The starting design is a nanobody (VHH) set against helices of a tetratricopeptide repeat protein from Glaesserella parasuis. All structures and binding effects here are computed, not measured, and may be mistaken. Residues are numbered sequentially along each chain, not by an antibody scheme.

Target sequence: QDYHQAVKWYQKAAEQGRAEAQYNLGLMYDNGQGVNQDYHQAAKWYQKAAEQGHAKAQVNLGVMYDKGQGVNQDYHQAVKWYQKAAEQG

Starting nanobody: QVQLQESGGGLVQAGGSLRLSCAASGYTSGIFYVGWYRQAPGKEREFVAAISSRGGTNYADSVKGRFTISRDNAKNTVYLQMNSLKPEDTAVYYCAALGTGEGYHLYWGQGTQVTVSS

Predicted starting complex, target first:
Amino acid sequence: QDYHQAVKWYQKAAEQGRAEAQYNLGLMYDNGQGVNQDYHQAAKWYQKAAEQGHAKAQVNLGVMYDKGQGVNQDYHQAVKWYQKAAEQG
Amino acid sequence: QVQLQESGGGLVQAGGSLRLSCAASGYTSGIFYVGWYRQAPGKEREFVAAISSRGGTNYADSVKGRFTISRDNAKNTVYLQMNSLKPEDTAVYYCAALGTGEGYHLYWGQGTQVTVSS
Repeated sequence: QDYHQAVKWYQKAAEQGRAEAQYNLGLMYDNGQGVNQDYHQAAKWYQKAAEQGHAKAQVNLGVMYDKGQGVNQDYHQAVKWYQKAAEQG
Repeated sequence: QVQLQESGGGLVQAGGSLRLSCAASGYTSGIFYVGWYRQAPGKEREFVAAISSRGGTNYADSVKGRFTISRDNAKNTVYLQMNSLKPEDTAVYYCAALGTGEGYHLYWGQGTQVTVSS
């Protein structure tokens, strides 16, 4: 499986504002798949997807705030993002 | 899979207090978020208060200063302490948990009635 090629395709779609691609690009940075792991980039892309209502991105962004990964730790921000995801269910 | 059971509802005079409990069972180690929501007859369900696994909290403006959410990890239970109750707090109160699993699923309890008489 060619993760480097997947990152290139997700990057293009994410830059076009496609929320699913923004979420997946965030995952790739979060996990170091096809790119070096980079929590700051992961949080950035999750936030873009989360702002568009992407529920999994909202949860992952909340976790990043809980752990202080790629953002300054902020339990209030974490619970607010979890709430947004929960309210879509 | 997570199961939630609310308790502690009932009839109370305005100005009184109640403590609601939301007991979780099943795969509870994966819960990131527990929220309380309420629904009055003929109205949409609205957010009341929430707590994360790390202790972050959020409250609806209408309950700030009167309600307190807390968590007892040893009992896998989240509490909603409701003070200075008003007739407009009358509703069915539901707890909801967001946990790990395929797709980050939201689990709901069956609700407990709170009735505040004037």

In CDR1, Phe32 lies against target Tyr82, and Tyr33 spans target Val79, Tyr82, Gln83 and Ala86. In CDR2, Ser52 meets target Val79 and Tyr82, Arg54 rests on Asp66 and Tyr75, and Thr57 and Asn58 hydrogen-bond to His76 and Gln83, respectively. CDR3 sets Leu98 on target Tyr82, Tyr104 on Val59 and Asn60, and Leu106 on Ala86. Framework Tyr37 and Phe47 touch target Glu87 and Gln83. This design is the first parent sequence, and each variant is compared with the current parent.

F32T/A50K/S52L is predicted to impair binding severely. In the parent, Phe32 covers target Tyr82, while the small CDR2 residues Ala50 and Ser52 sit beside target Val79. The variant has no reliable pose, so its contacts are unknown. Lysine and leucine may crowd that space, and threonine offers less nonpolar surface than phenylalanine.

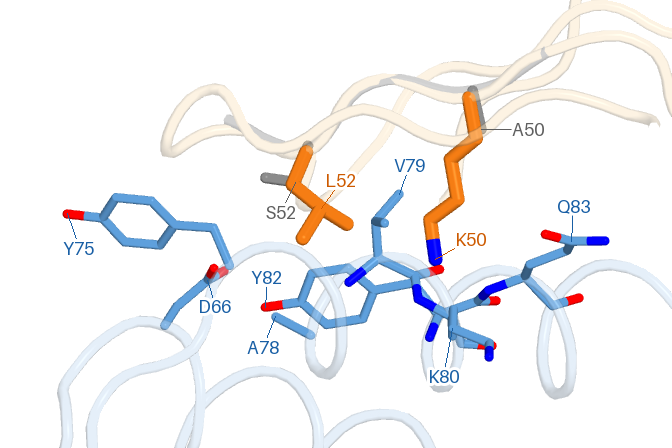
S52L and A50K overlaid on the parent's pose near target Val79, Tyr82 and Gln83, with old side chains gray, new ones orange and target residues blue. These views use one predicted model apiece and draw its polar contacts as dashes; the text follows the consensus of the predictions, so the two can differ.

N58D/Y104H is predicted to impair binding, and again the model cannot place the nanobody confidently. Asn58 lay against target Lys80 and hydrogen-bonded to Gln83, while Tyr104 touched target Val59 and bonded to Asn60. Aspartate lacks the amide's donor group and histidine is shorter than tyrosine, so either mutation could be responsible.

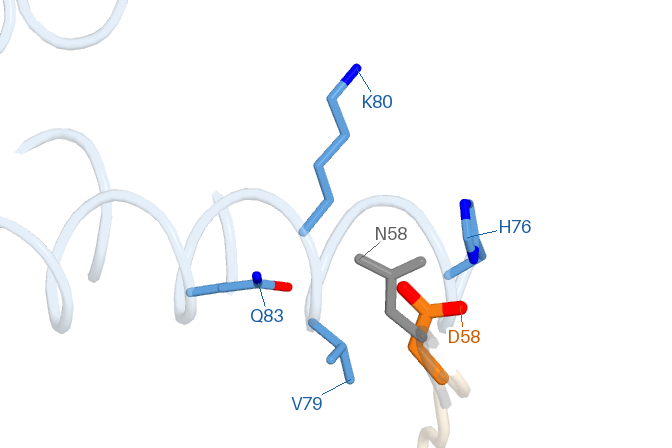
N58D beside target His76, Val79, Lys80 and Gln83.

With S52R/G56Y/G103D, binding is predicted to weaken. Ser52 sat against target Val79 and Tyr82, Gly56 grazed target Tyr75 and Val79, and Gly103 in CDR3 had no lasting contact. No dependable pose emerges, but two bulky side chains may be more than CDR2 can fit against the helix.

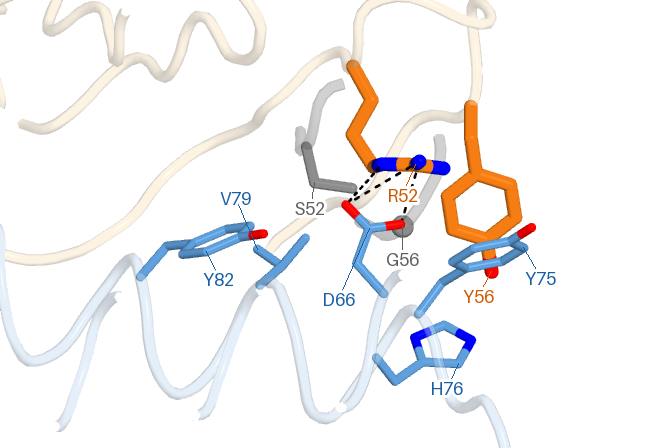
S52R and G56Y near target Tyr75, Val79 and Tyr82.

F32I/S52D is also predicted to impair binding. Both original residues touched target Tyr82, and the variant's placement is too uncertain to show what replaces those contacts. Isoleucine stays nonpolar, whereas aspartate would bring a charge next to target Val79, a plausible but unisolated cost.

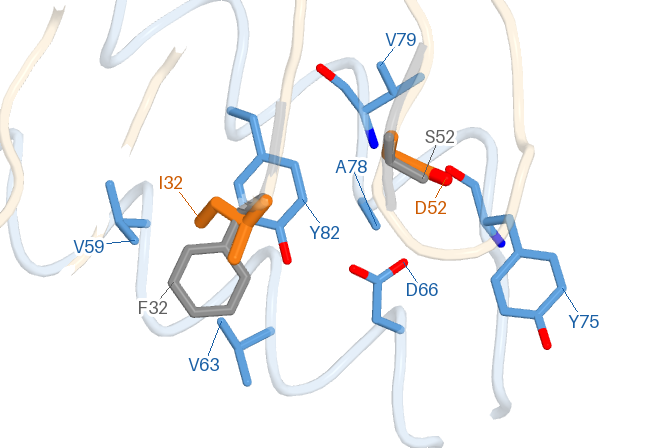
S52D and F32I superimposed on the parent's pose near target Asp66, Val79 and Tyr82.

F32I/G56A/L106F is predicted to improve binding. Ile32 keeps the contact with target Tyr82, and the new methyl of Ala56 settles against target Tyr75 and Val79, which glycine only brushed. In CDR3, Phe106 extends beyond target Ala86 to Val59 and Ala85. Binder Tyr37 gains a hydrogen bond to the target's Gln83 backbone and a contact with Ala86, and binder Tyr104 reaches target Val63, although some contacts of binder Tyr33, Ser52 and Arg54 lapse. Fuller nonpolar coverage probably explains the gain, which belongs to the mutations jointly. This variant becomes the parent sequence.

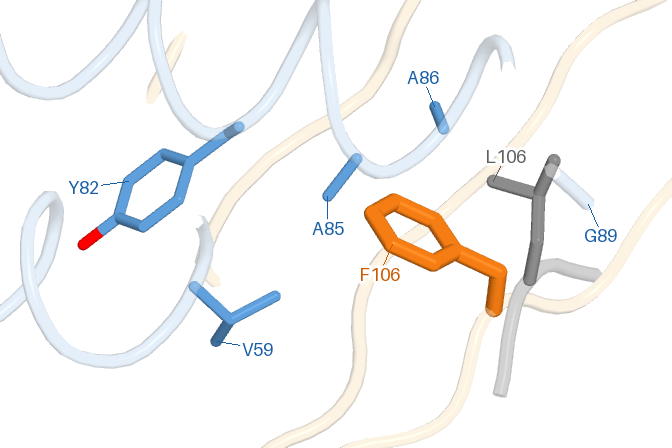
L106F among target Val59, Tyr82, Ala85, Ala86 and Gly89.

A56E/F106M is predicted to impair binding sharply. Glu56 hydrogen-bonds to target His76 but gives up Val79, and Met106 retains only Ala86 of the patch that phenylalanine covered. Binder Tyr37 loses its bond to the target backbone. A new salt bridge from binder Arg54 to target Asp66 evidently does not compensate.

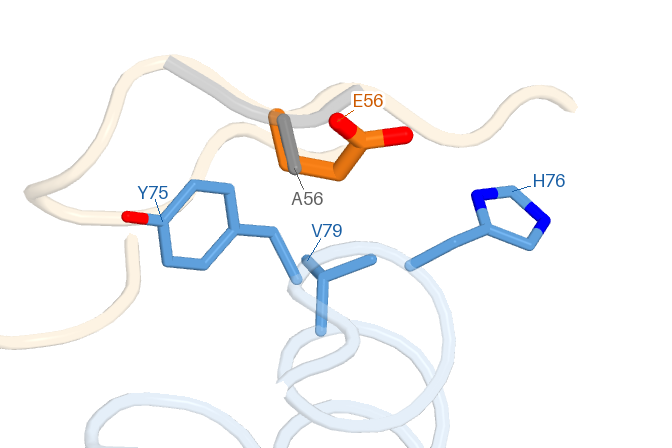
A56E beside target Tyr75, His76 and Val79.

For Y33M/N58R/F106A, the prediction is impaired binding. Met33 holds target Tyr82 and Gln83 but not Val79, while Arg58 preserves the bond to target Gln83 and lies along Lys80. Ala106 leaves target Val59, Ala85 and Ala86 and touches only Gly89, whose backbone now bonds to binder Trp108. Removing two aromatic rings likely leaves too much nonpolar surface uncovered.

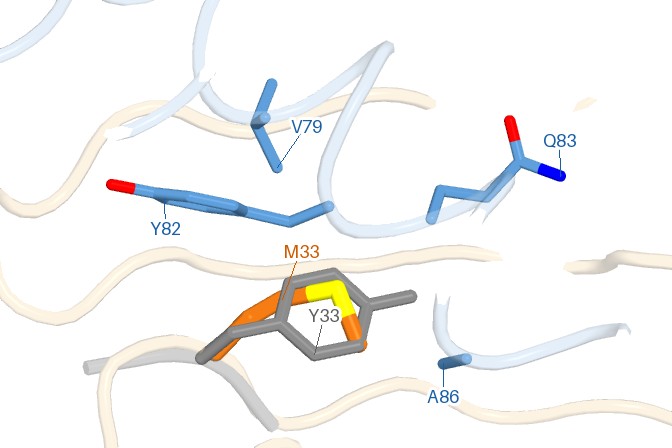
Y33M against target Val79, Tyr82, Gln83 and Ala86.

N58D/F106L is predicted to impair binding greatly. Asp58 trades the hydrogen bond with target Gln83 for a salt bridge to Lys80. Leu106 touches target Ala86 and Gly89 but misses Val59 and Ala85, and binder Tyr37 loses its hold on target Gln83 and Ala86. An exposed charge pair, competing with water, may be poor payment for these losses.

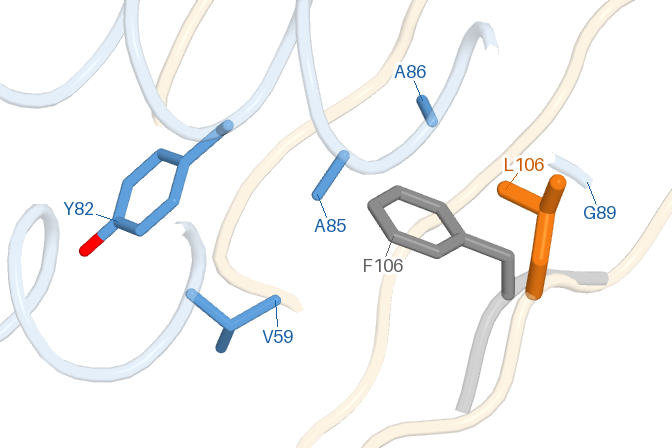
F106L near target Val59, Ala85, Ala86 and Gly89.

A large loss of binding is predicted for Y33T/I51V/T57P, which yields no trustworthy pose. Tyr33 covered target Val79, Tyr82 and Gln83, a span too wide for threonine. Ile51 and Thr57 only skimmed the target, though proline could also distort CDR2.

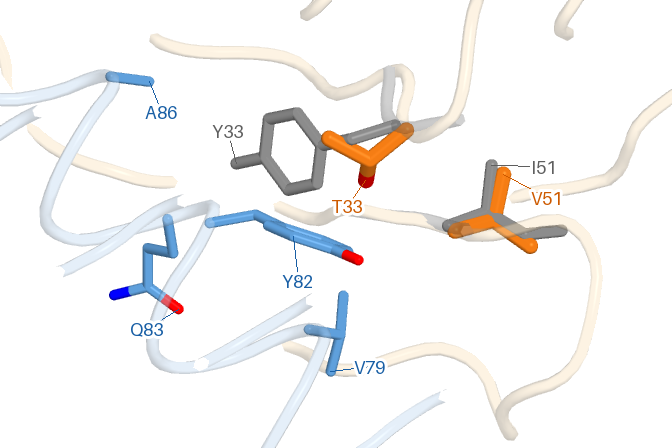
Y33T and I51V laid over the parent's pose near target Val79, Tyr82 and Gln83.

T100S/E102R is predicted to improve binding. Neither CDR3 position touches the target consistently, before or after, and the only new contact is between framework Trp108 and target Ala86. The contacts do not really explain the result; altered loop shape or the charge reversal might contribute. Both mutations are carried into the new parent sequence.

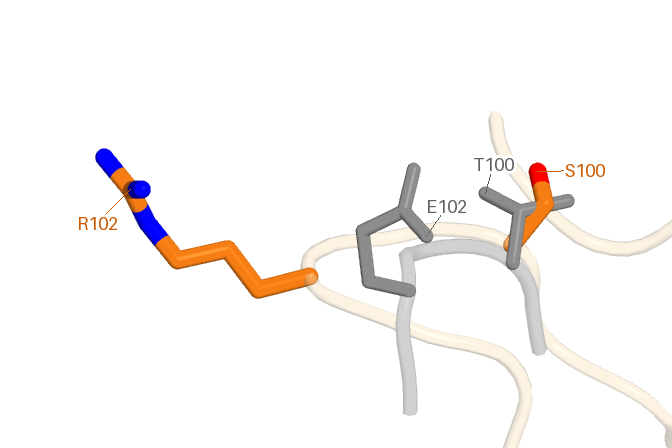
T100S and E102R, with no target residue near enough to be drawn.

S52T/G99S is predicted to leave binding about the same. Thr52 keeps target Val79 and adds Tyr82, binder Asn58 also reaches Val79, and CDR3 position 99 still makes no lasting contact. An extra methyl seems to fit at position 52 without clear benefit, and the parent is retained.

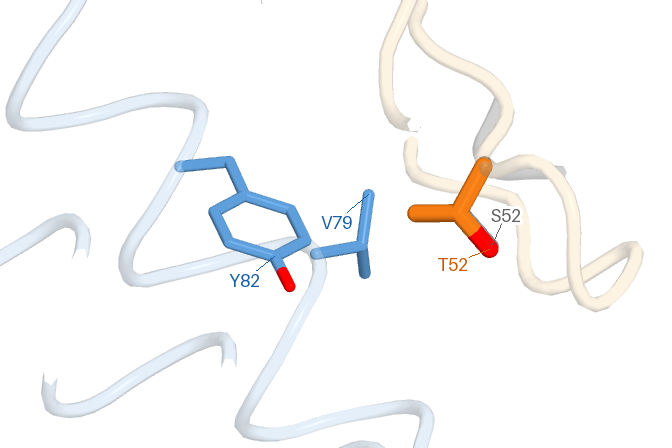
S52T beside target Val79 and Tyr82.

A56G/R102E, which restores two starting residues, is predicted to impair binding heavily. Ala56 rested on target Tyr75, His76 and Val79, whereas glycine scarcely reaches the helix. Position 102 has no steady contact either way. Binder Arg54 gains a bond to the target's Asp66 backbone, but Tyr37 loses its bond to target Gln83 and Phe106 slips off target Val59. The methyl may help seat the whole nanobody, though the charge reversal could matter too.

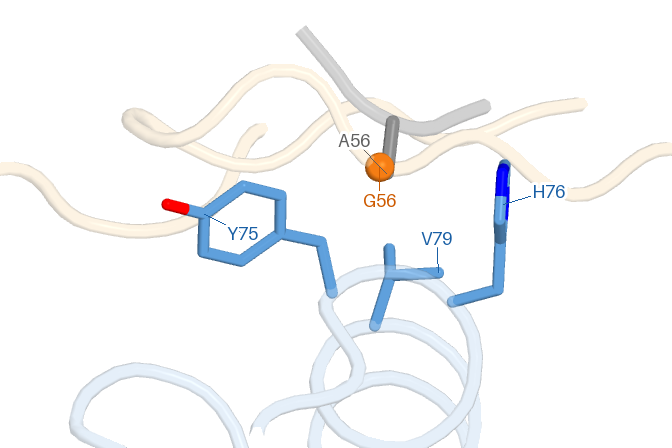
A56G next to target Tyr75, His76 and Val79.

Y33D/R54L/F106L is predicted to impair binding severely, and the nanobody finds no convincing placement. The parent's Tyr33 and Phe106 covered the target from Val79 to Ala86 and across to Val59, and Arg54 hydrogen-bonded to target Tyr75. Leucine cannot make that bond, and aspartate at position 33 would press a charge against largely nonpolar surface.

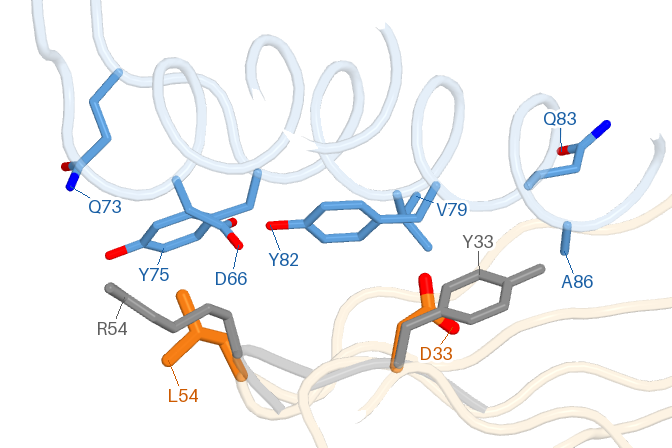
Y33D and R54L overlaid on the parent's pose near target Tyr75, Val79, Tyr82 and Gln83.

Although chemically conservative, R54K/F106Y is predicted to impair binding greatly. Lys54 touches target Asp66 and Tyr75 without arginine's hydrogen bond. Tyr106 keeps target Ala85 and Ala86 but exchanges Val59 for Gly89, perhaps because its hydroxyl suits the nonpolar patch poorly. Binder Tyr104 and Trp108 form new hydrogen bonds, yet Tyr104 leaves target Val63 and Tyr37 loses target Gln83 and Ala86.

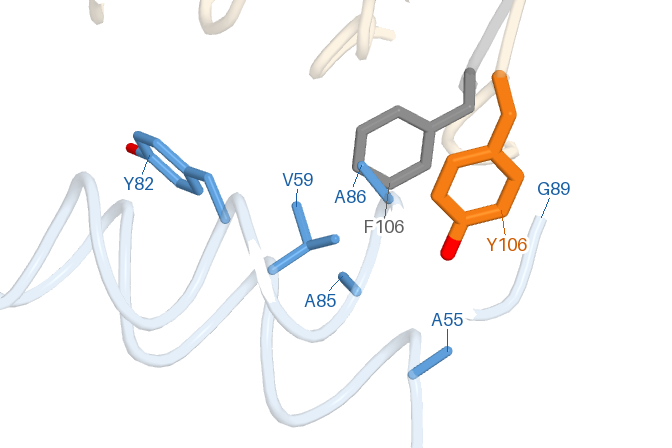
F106Y among target Val59, Ala85, Ala86 and Gly89.

R54P/L98V/Y104F brings a steep predicted drop in binding. Pro54 cannot hydrogen-bond to target Tyr75, and the shorter Val98 keeps target Val59 but swaps Tyr82 for Ala86. Phe104 moves from target Val59 and Val63 to target Ala55 and Lys56. With binder Tyr37 and Trp108 also leaving target Ala86, the nanobody appears to have shifted on the helices.

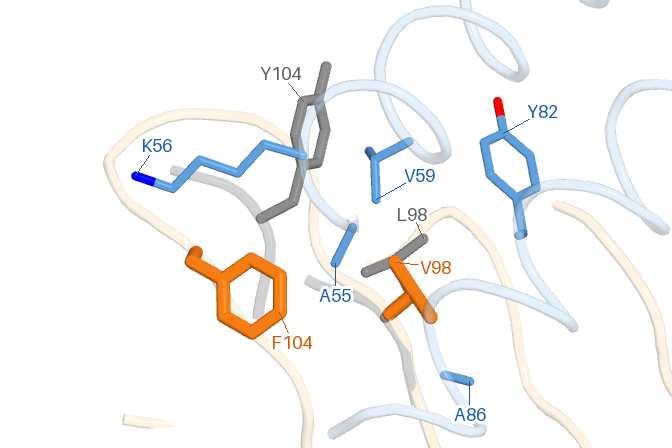
Y104F and L98V near target Ala55, Lys56, Val59 and Tyr82, with the parent laid onto the variant's pose.

L98E/F106L is predicted to impair binding strongly. Glu98 keeps leucine's contacts with target Val59 and Tyr82 and adds a bond to the Ala86 backbone, but confining a carboxylate there probably carries a desolvation cost. Leu106 again misses target Val59 and Ala85, and binder Tyr37 again loses its backbone bond.

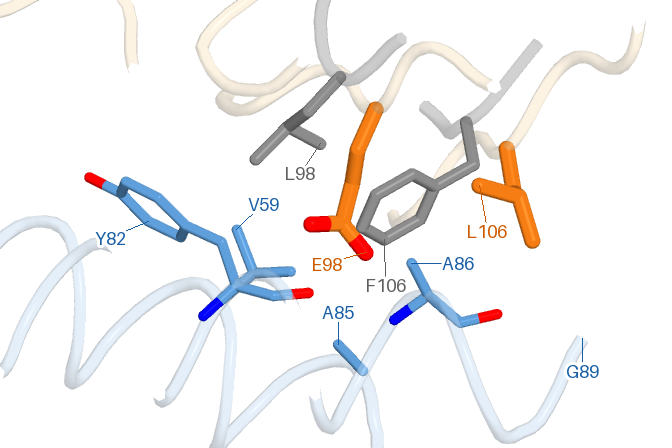
L98E and F106L near target Val59, Tyr82, Ala85 and Ala86.

With I32F/L98R, predicted binding falls far below the parent's. Phe32 touches target Asp66 as well as Tyr82, while Arg98 keeps Tyr82 and gives up Val59. Binder Arg102 forms a salt bridge with target Asp30, but binder Ser52 and Ala56 lift off target Val79 and Tyr104 leaves target Val63. The larger side chains may pry the nonpolar surfaces apart.

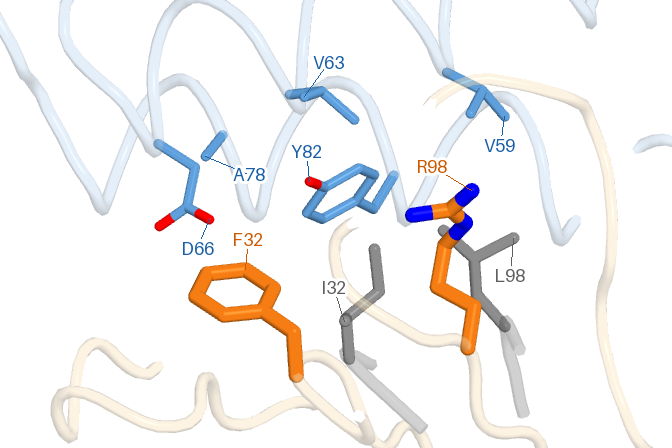
L98R and I32F near target Val59, Val63, Asp66 and Tyr82.

R54K/L98Y is predicted to impair binding by a wide margin. Lys54 stays on target Tyr75 without the hydrogen bond, and Tyr98 touches target Val59 but no longer Tyr82. Binder Ala56 and Tyr104 lose target Val79 and Val63, respectively, suggesting that a ring fits less well than leucine at position 98.

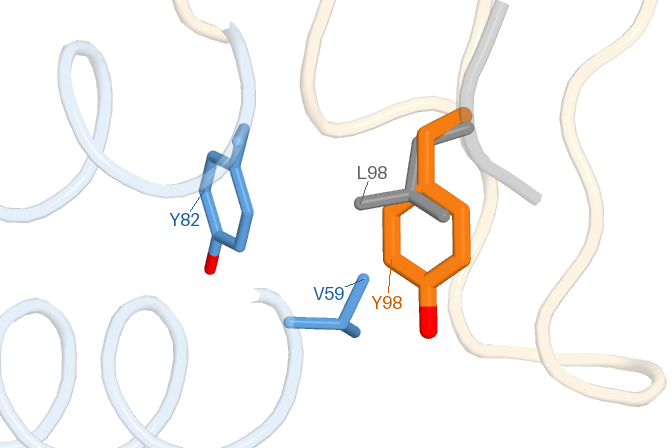
L98Y beside target Val59 and Tyr82.

I32F/Y33F/L98R is likewise predicted to impair binding severely. Phe33 reproduces tyrosine's contacts with target Val79, Tyr82 and Gln83, but Phe32 moves from target Tyr82 to Asp66, and Arg98 again lacks Val59. The gains and losses elsewhere match those of I32F/L98R, so that shared pair is the likelier cause than the missing hydroxyl.

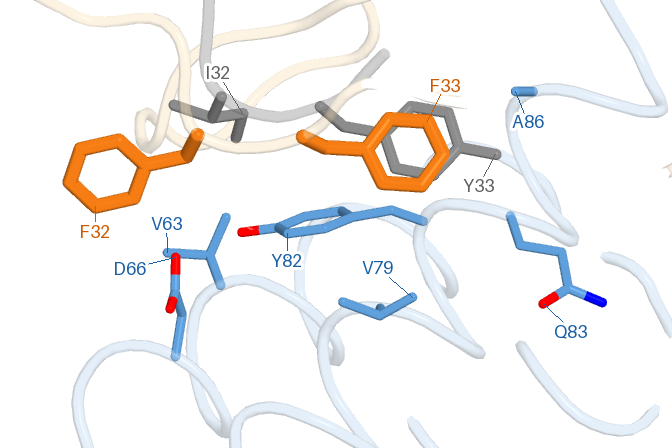
Y33F and I32F near target Asp66, Val79, Tyr82 and Gln83.

The best design overall is F32I/G56A/T100S/E102R/L106F. It is predicted to bind much better than the start, with moderate confidence in the modelled interface.

Final sequence: QVQLQESGGGLVQAGGSLRLSCAASGYTSGIIYVGWYRQAPGKEREFVAAISSRGATNYADSVKGRFTISRDNAKNTVYLQMNSLKPEDTAVYYCAALGSGRGYHFYWGQGTQVTVSS

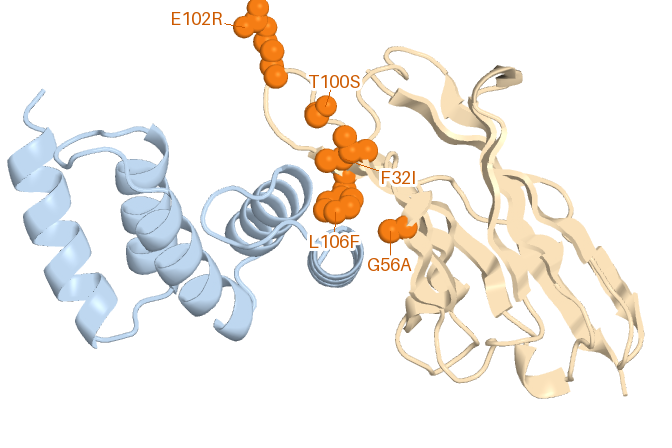
The final complex, with the target pale blue, the binder pale orange and side chains that differ from the start as orange spheres.

The predictions favor close nonpolar coverage of target Val59, Val63, Val79, Tyr82, Ala85 and Ala86. On the binder, that means an aromatic ring at 33 across target Val79, Tyr82 and Gln83, isoleucine at 32 on Tyr82, and leucine at 98 between Val59 and Tyr82. Binder Tyr104 covers target Val59 and Val63, and phenylalanine at 106 is the only residue tried there that reaches Val59, Ala85 and Ala86 together. Near target Val79, CDR2 does best with small side chains: serine or threonine at 52 and alanine at 56.

The favored hydrogen bonds run from binder Tyr37 and Arg45 to the target backbone at Gln83 and Gly89, from Arg54 to target Tyr75, and from Asn58 to target Gln83. Ser100 and Arg102 are favored as a pair, for unclear reasons. Since mutations came in groups, these individual preferences remain inferences. The predictions argue against bulk or charge at binder positions 52, 56 and 98, against shrinking the rings at 33 and 106, and against giving up nonpolar contact for a peripheral salt bridge.